Nanobody design against a CopG ribbon-helix-helix protein

A phenylalanine set on a helix amid a run of glutamates is the most distinctive residue of this site. It belongs to the target, a ribbon-helix-helix CopG domain-containing protein, and gives a largely acidic surface a greasy spot.

Target sequence: MGKLVTIGVRIPEEFVKGLEESAKEENIDKSTIIRRFIAEGLREYKRERAARLYKEQRVSVSGAAELAGLSVREMIDYLIRGGYKSRYSYEDLKREINLLGTIKNNK

Starting nanobody: QVQLQESGGGLVQAGESLRLSCAASGGISSFFALGWFRQAPGKEREFVASINSVLERTYAMDFVKGRFTISRDNSKNTLYLQMNSLKPEDTAVYYCAAGRFPFNARNEDNMKYWGQGTQVTVSS

Backbone model:
Amino acid sequence: MGKLVTIGVRIPEEFVKGLEESAKEENIDKSTIIRRFIAEGLREYKRERAARLYKEQRVSVSGAAELAGLSVREMIDYLIRGGYKSRYSYEDLKREINLLGTIKNNK
Amino acid sequence: QVQLQESGGGLVQAGESLRLSCAASGGISSFFALGWFRQAPGKEREFVASINSVLERTYAMDFVKGRFTISRDNSKNTLYLQMNSLKPEDTAVYYCAAGRFPFNARNEDNMKYWGQGTQVTVSS
Repeated sequence: MGKLVTIGVRIPEEFVKGLEESAKEENIDKSTIIRRFIAEGLREYKRERAARLYKEQRVSVSGAAELAGLSVREMIDYLIRGGYKSRYSYEDLKREINLLGTIKNNK
Repeated sequence: QVQLQESGGGLVQAGESLRLSCAASGGISSFFALGWFRQAPGKEREFVASINSVLERTYAMDFVKGRFTISRDNSKNTLYLQMNSLKPEDTAVYYCAAGRFPFNARNEDNMKYWGQGTQVTVSS
């Protein structure tokens, strides 16, 4: 665990209300939900950036997966669900992965 | 307790327009992600369009860009989907969804609150 640092920010009241409601829904305190949202937001920022680079044809699927910190299968699912990749291409690849897994397991 | 209720669905002919509404009890201003998803018979639910309230950005799938517009009216606590130039392949149950996490609103797993859906049927 890295050391904790205090920062001050001003945020709109409706955001504070949303954070408080989220904390209540998750049954955790406000500081904990804030830290969780920051950590998840940083992870999602990386994933969205990787997906944009993929759609712009600047990286392959495997390159995007590495940038996003995901497995190739997870990255493909992310790209399909986000509209960065065709579902037909996803289903074709899914069949290939299942076929390769079946061949391995039979040996 | 947040409840979402869609309305405005129905049967229309190809090329026509519909406007879907989603009323949110308790208000929409505390949600950081608002979006529309749809599910055609026999298919998985798919992302259509969303608003990221923190960044004030909208996102839409390529298959609806230029035809569908997502918007909201905080004073009426309502999210909208304006659907123009409808095609038979747009036939589906349309769901509104809301989440308190602003990133990746395209992924339905990040949406905590869901409406019951409204049927849109587009005949040729």

Numbering runs sequentially along each chain, without an antibody scheme. All structures here are computed, and each effect rests on a model's assessment of the predicted interface, with nothing measured.

That phenylalanine is F37. At the start, the binder's CDR3 covers it and the nearby E40, G41 and E44, reaching out to the target's E25 and E26 in one direction and R81 to Y84 in the other. CDR1 and CDR2 meet the target around F15.

Trial 1. The changes are S53T/F101K/D109N/M111Y. In CDR3, F101 lies against the target's F37, E40 and G41, and D109 forms a salt bridge with its R81. M111 and CDR2's S53 have no lasting contacts. Predicted binding is stronger, and this becomes the best design so far. K101 stays against F37 and adds a salt bridge to E40, while T53 grazes F15, Y111 has no steady partner and the R81 bridge disappears. Lysine plausibly suits a spot that is both greasy and acidic, though this trial cannot apportion credit.

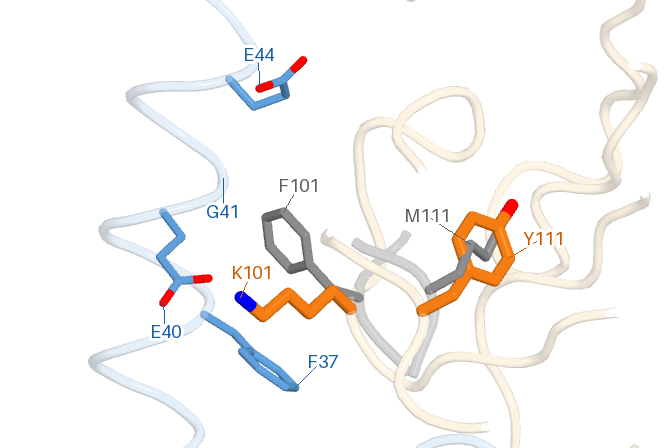
F101K and M111Y with target F37, E40, G41 and E44, showing old side chains in gray, new ones in orange and target residues in blue. These views use one predicted model apiece and draw its polar contacts as dashes; the text follows the consensus of the predictions, so the two can differ.

Trial 2. Next comes F32E/V54W/N104W/R106E. CDR1's F32 rests on the target's F15, G18 and L19, and V54 also meets F15. In CDR3, N104 hydrogen-bonds to the target's E44, and R106 to Y84 and the G82 backbone. The variant is predicted to bind far worse, and the model cannot place it reliably. Acid on a hydrophobic patch, bulky tryptophans and a charge reversal are all suspects.

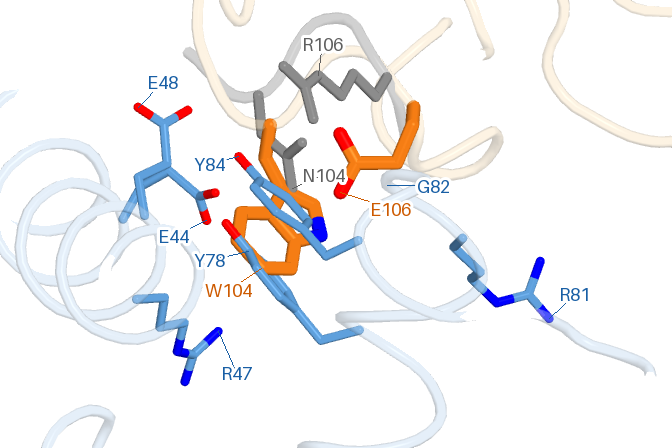
R106E and N104W, overlaid on the earlier design's pose, near target E44, E48, G82 and Y84.

Trial 3. S30G/F103N alters CDR1's S30, which touches the target's K17, and CDR3's F103, which spans its F37, E40, G41 and E44. Predicted binding is weaker. G30 only brushes E14 and G18, N103 only brushes E40 and E44, and the binder's K101 loses its salt bridge. Both replacements are smaller, so lost packing is a likely cause.

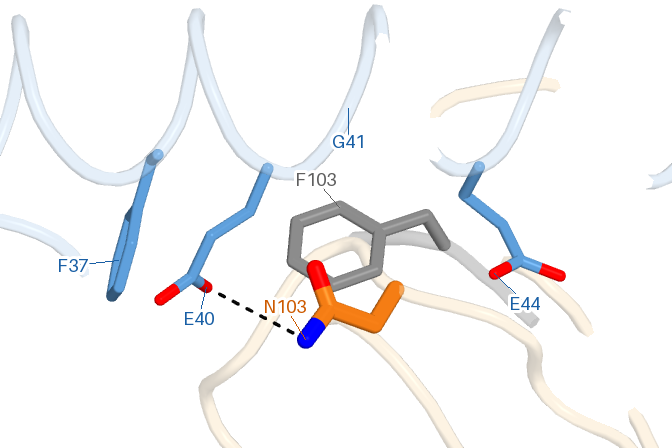
F103N beside target F37, E40, G41 and E44.

Trial 4. F103S changes only that ring lying across the target's F37 to E44. This design is predicted to bind more weakly. S103 keeps contact with E44 alone, and although the binder's F32 now reaches F37, that does not compensate. Glycine at target position 41 probably leaves a flat stretch of helix that a ring can cover and serine cannot.

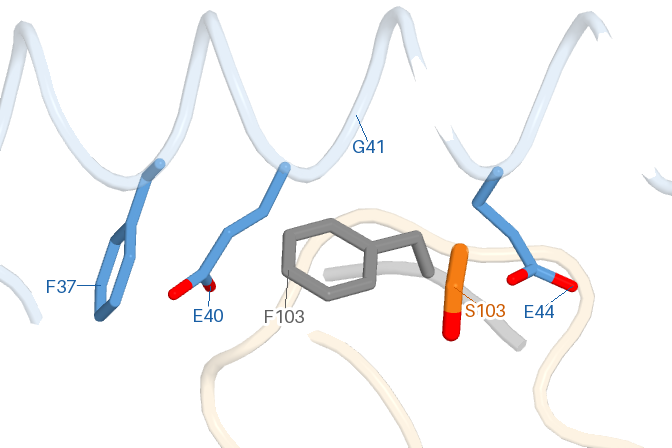
F103S with target F37, E40, G41 and E44.

Trial 5. F103R puts a positive side chain in place of the same ring, between the target's E40 and E44. The result is weaker predicted binding. R103 forms a salt bridge with E40, but the binder's K101 loses its own, and the ring's packing is gone. The change seems to reassign an existing charge pair at the cost of hydrophobic cover.

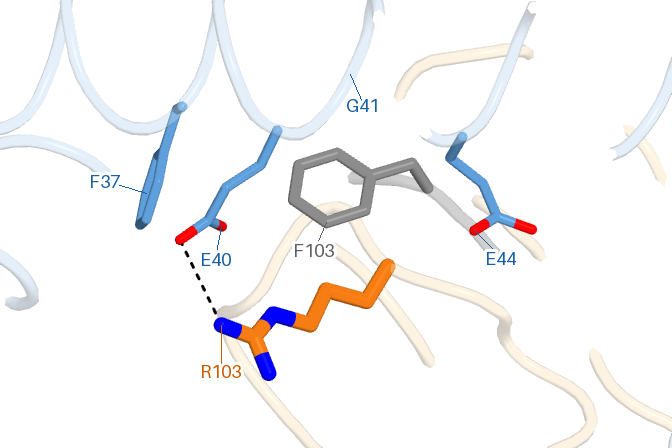
F103R among target F37, E40, G41 and E44.

Trial 6. K101F restores the starting residue where lysine touches the target's F37 and pairs with E40. The variant is predicted to bind worse. F101 contacts both residues but cannot make the salt bridge. This isolates one change from trial 1 and supports lysine here, probably for its charge.

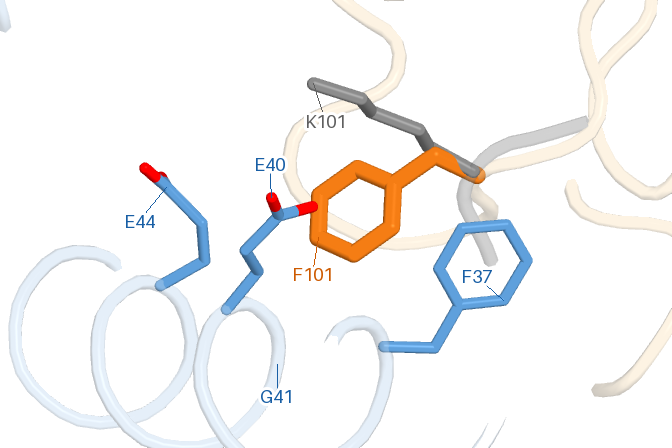
K101F next to target F37, E40, G41 and E44.

Trial 7. R100W replaces a CDR3 arginine that runs along the target's G18, E21 and S22 and forms a salt bridge with E25. Predicted binding weakens. W100 keeps the first three neighbours and reaches F37, but the bridge is lost, as is the packing of the binder's Y113 against E25. Charge pairing appears to be worth more here than added aromatic surface.

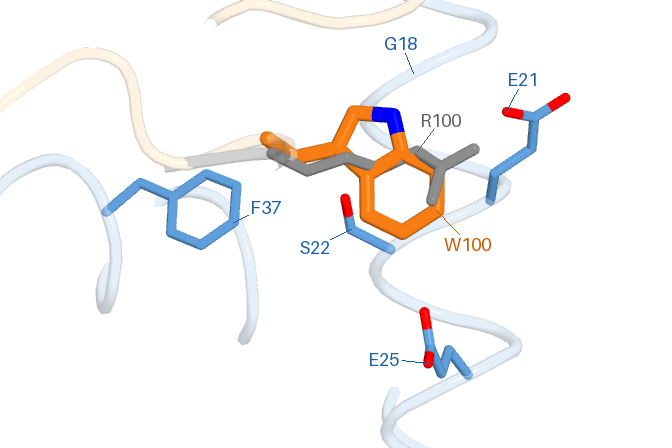
R100W with target G18, E21, S22, E25 and F37.

Trial 8. P102F/F103M changes adjacent CDR3 residues: P102 sits against the target's F37, and F103 extends from there to E44. The pair is predicted to bind more weakly. F102 only skims F37, and M103 shifts to G41 and Y45. Both replacements are hydrophobic, which suggests that shape matters too, though either could be responsible.

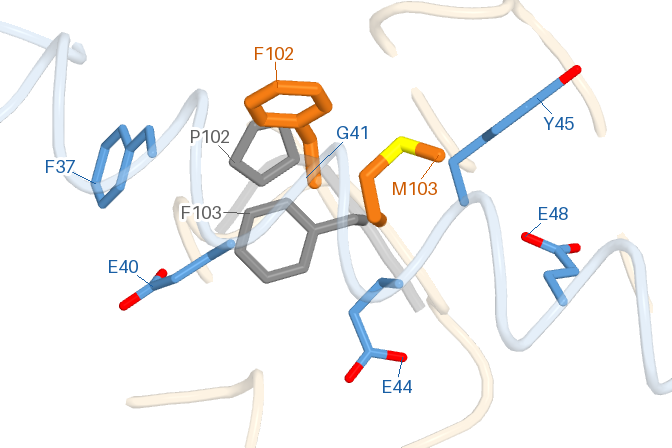
F103M and P102F near target F37, E40, G41, E44 and Y45.

Trial 9. F103Q swaps the ring over the target's F37, E40, G41 and E44 for an amide. Predicted binding is weaker. Q103 hydrogen-bonds to E40 and touches E44, but leaves F37 and G41, and the binder's K101 bridge disappears. Asparagine, serine, arginine and glutamine all lose contact with F37 and G41 from this position, which points to a need for the ring's broad face.

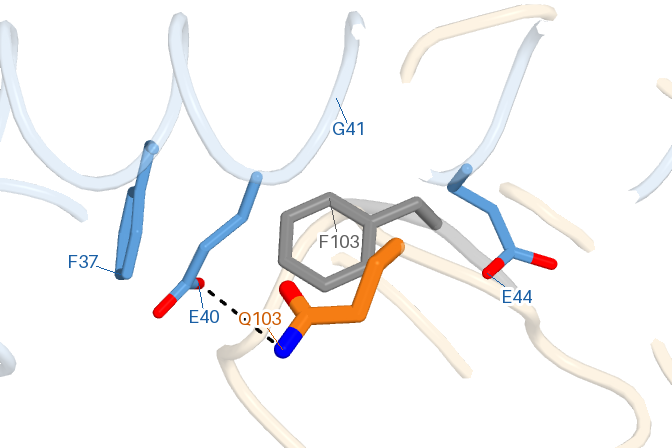
F103Q alongside target F37, E40, G41 and E44.

Trial 10. In S30T/E108V, the old CDR1 serine touches the target's K17, and the old CDR3 glutamate grazes its R81. This design is predicted to bind more tightly and becomes the best design so far. T30 contacts both K17 and G18, while V108 has no steady partner. The added methyl may fill space beside the glycine, and shedding a negative charge may help near an acidic target, but the effects are not separated.

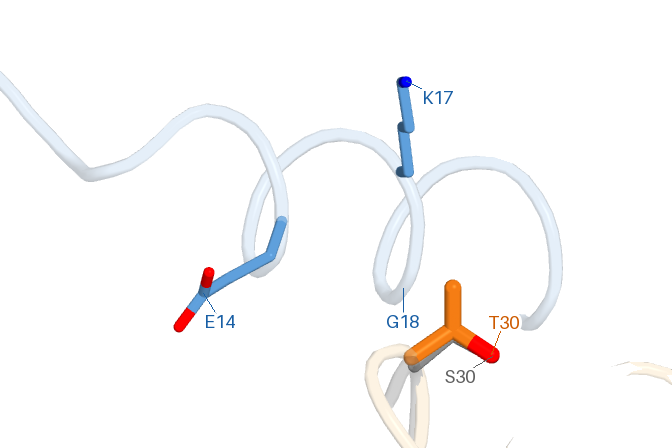
S30T with target E14, K17 and G18.

Trial 11. Y113N shortens a residue at the end of CDR3 that lies against the target's E25 and hydrogen-bonds to it. Predicted binding is stronger, making this the best design so far. N113 has no lasting target contact, but others appear: the binder's K112 pairs with E26, N104 makes a backbone hydrogen bond to E48, and framework D62 bonds backbone to backbone with G83. Removing the tyrosine may let the nanobody settle more closely elsewhere.

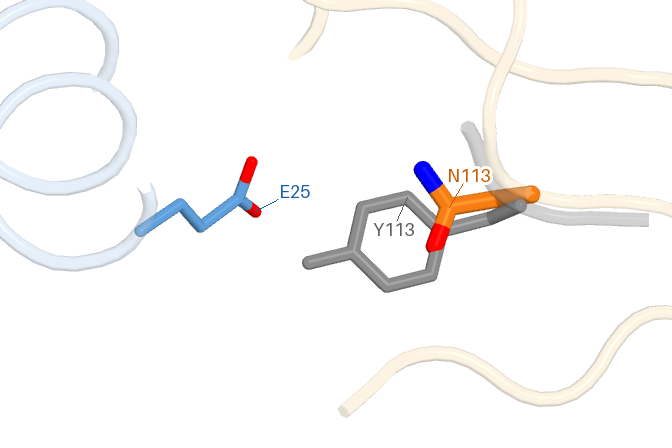
Y113N and target E25.

Trial 12. The changes are N104E/R106Q. N104 hydrogen-bonds to the target's E44 and E48, and R106 lies against G82 and Y84, bonding to the G82 backbone. The variant is predicted to bind worse. E104 puts a negative charge beside E44, Q106 keeps only a contact with G82, and the binder's K101 and K112 bridges are lost. New links from its R57 and Y59 to E48 do not make up for this. Repulsion is a plausible cause, as is losing the arginine.

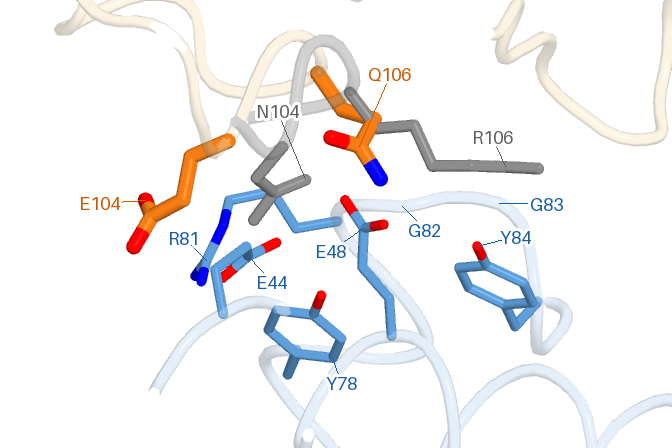
R106Q and N104E near target E44, E48, G82 and Y84.

Trial 13. F32M/T53L/F103D/R106K touches all three CDRs. F32 covers the target's F15, G18 and L19, T53 brushes F15, F103 spans F37 to E44, and R106 holds G82 and Y84. Predicted binding is far weaker, with no trustworthy placement of the nanobody. Aspartate between the target's E40 and E44 is a natural suspect given the earlier results at 103, but the other changes may contribute.

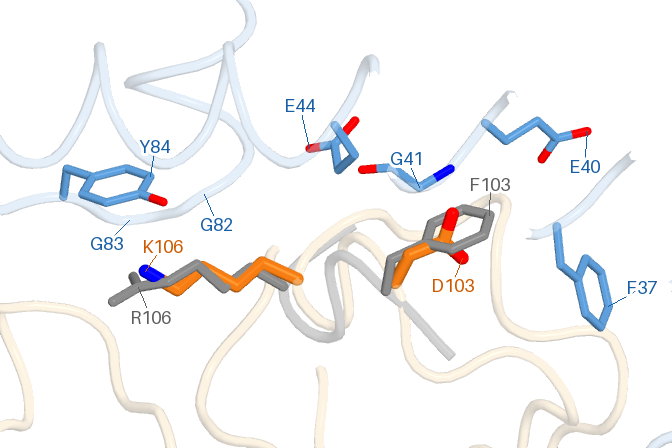
F103D and R106K, superimposed on the earlier design's pose, with target F37, E40, E44, G82 and Y84.

Trial 14. N104Y/K112N replaces the asparagine bonded to the target's E44 and E48 and the lysine paired with its E26. The design is predicted to bind much more weakly. Y104 touches E44 without those hydrogen bonds, and N112 only grazes E25. The binder's K101 bridge and D62 backbone bond also go. Losing polar links across so much of the site probably explains the drop, though neither change is tested alone.

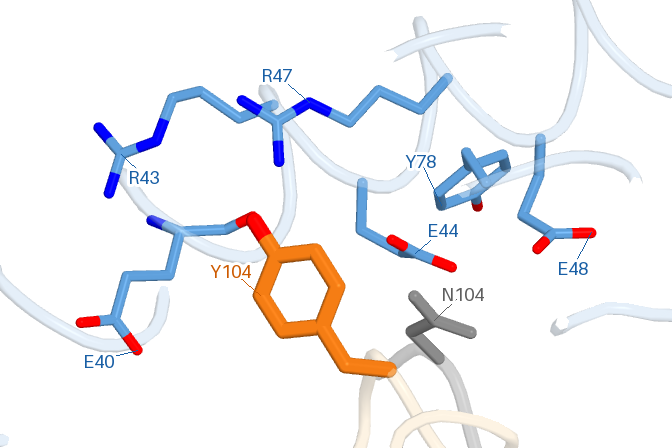
N104Y among target E40, E44, R47, E48 and Y78.

Trial 15. K101R keeps the charge of the lysine that pairs with the target's E40. Predicted binding is weaker. R101 makes the same salt bridge, while the binder's N104 loses its backbone bond to E48. The contacts explain little, although the broader arginine tip might nudge the loop. Positive charge alone is evidently not enough.

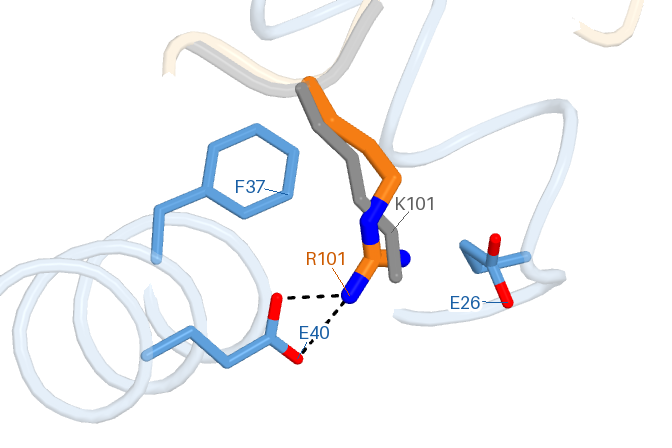
K101R with target E26, F37 and E40.

Trial 16. In T30S/V54I/N104S/N109D, the old T30 touches the target's K17 and G18, V54 meets F15, N104 bonds to E44 and E48, and N109 brushes R81. This variant is predicted to bind worse. I54 keeps F15 and D109 regains the R81 salt bridge, but S30 loses G18, S104 keeps only E44, and the binder's F103 slips off F37. Those small packing and bonding losses may together outweigh the bridge.

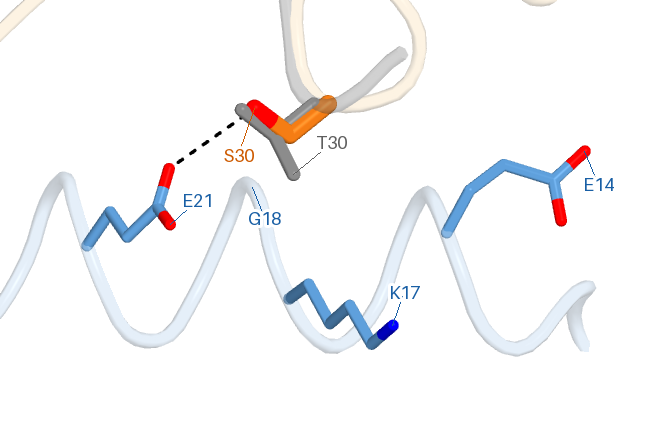
T30S beside target E14, K17, G18 and E21.

Trial 17. P102F, this time alone, replaces the proline resting on the target's F37. Predicted binding is much weaker. F102 still contacts F37 and the binder's D62 loses its backbone bond to G83, which hardly accounts for so large an effect. Proline may hold CDR3 in a shape that positions its neighbours, an idea that also fits trial 8.

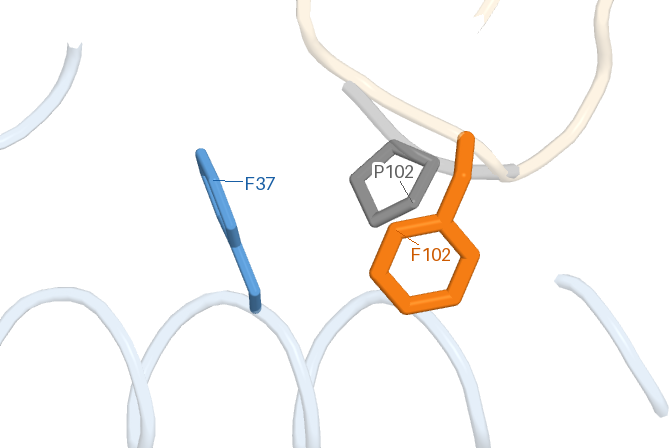
P102F against target F37.

The best design overall comes from trial 11 and carries S30T/S53T/F101K/E108V/D109N/M111Y/Y113N. It is predicted to bind far more tightly than the starting nanobody, though the modelled interface is only moderately confident.

Final nanobody: QVQLQESGGGLVQAGESLRLSCAASGGISTFFALGWFRQAPGKEREFVASINTVLERTYAMDFVKGRFTISRDNSKNTLYLQMNSLKPEDTAVYYCAAGRKPFNARNVNNYKNWGQGTQVTVSS

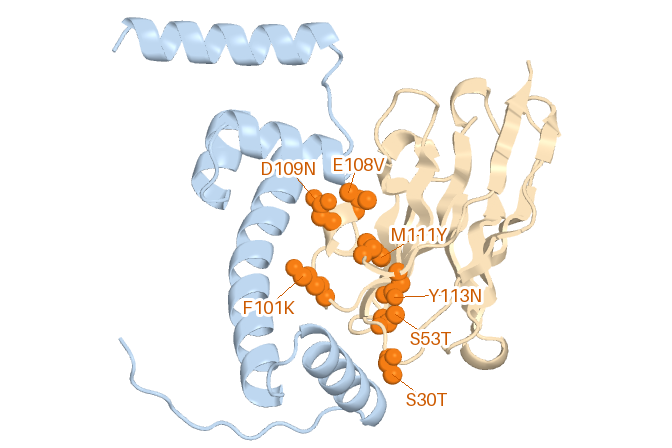
The final complex, with the target in pale blue, the binder in pale orange and side chains that differ from the start as orange spheres.

For this target, the predictions favor a CDR3 with proline at 102 against F37 and phenylalanine at 103 across F37, E40, G41 and E44. Around that core they favor positive residues facing the target's glutamates: R100 for E25, and lysine at 101, in preference to arginine or phenylalanine, for E40. At 113 they favor asparagine over tyrosine, even at the cost of a direct contact.

Other preferences are less certain because those positions only changed in groups. The best design has K112 paired with the target's E26, a compact hydrogen-bonding N104 at E44 and E48, and R106 at G82 and Y84. Its F32 and V54 cover the target's F15 patch, with T30 beside K17 and G18.

The predictions argue against polar or charged replacements at 103, an aromatic ring at 100 or 102 and, more tentatively, acidic or bulky residues at 104. A new salt bridge or hydrogen bond is best judged by what it displaces, since several variants gain one and are still predicted to bind worse.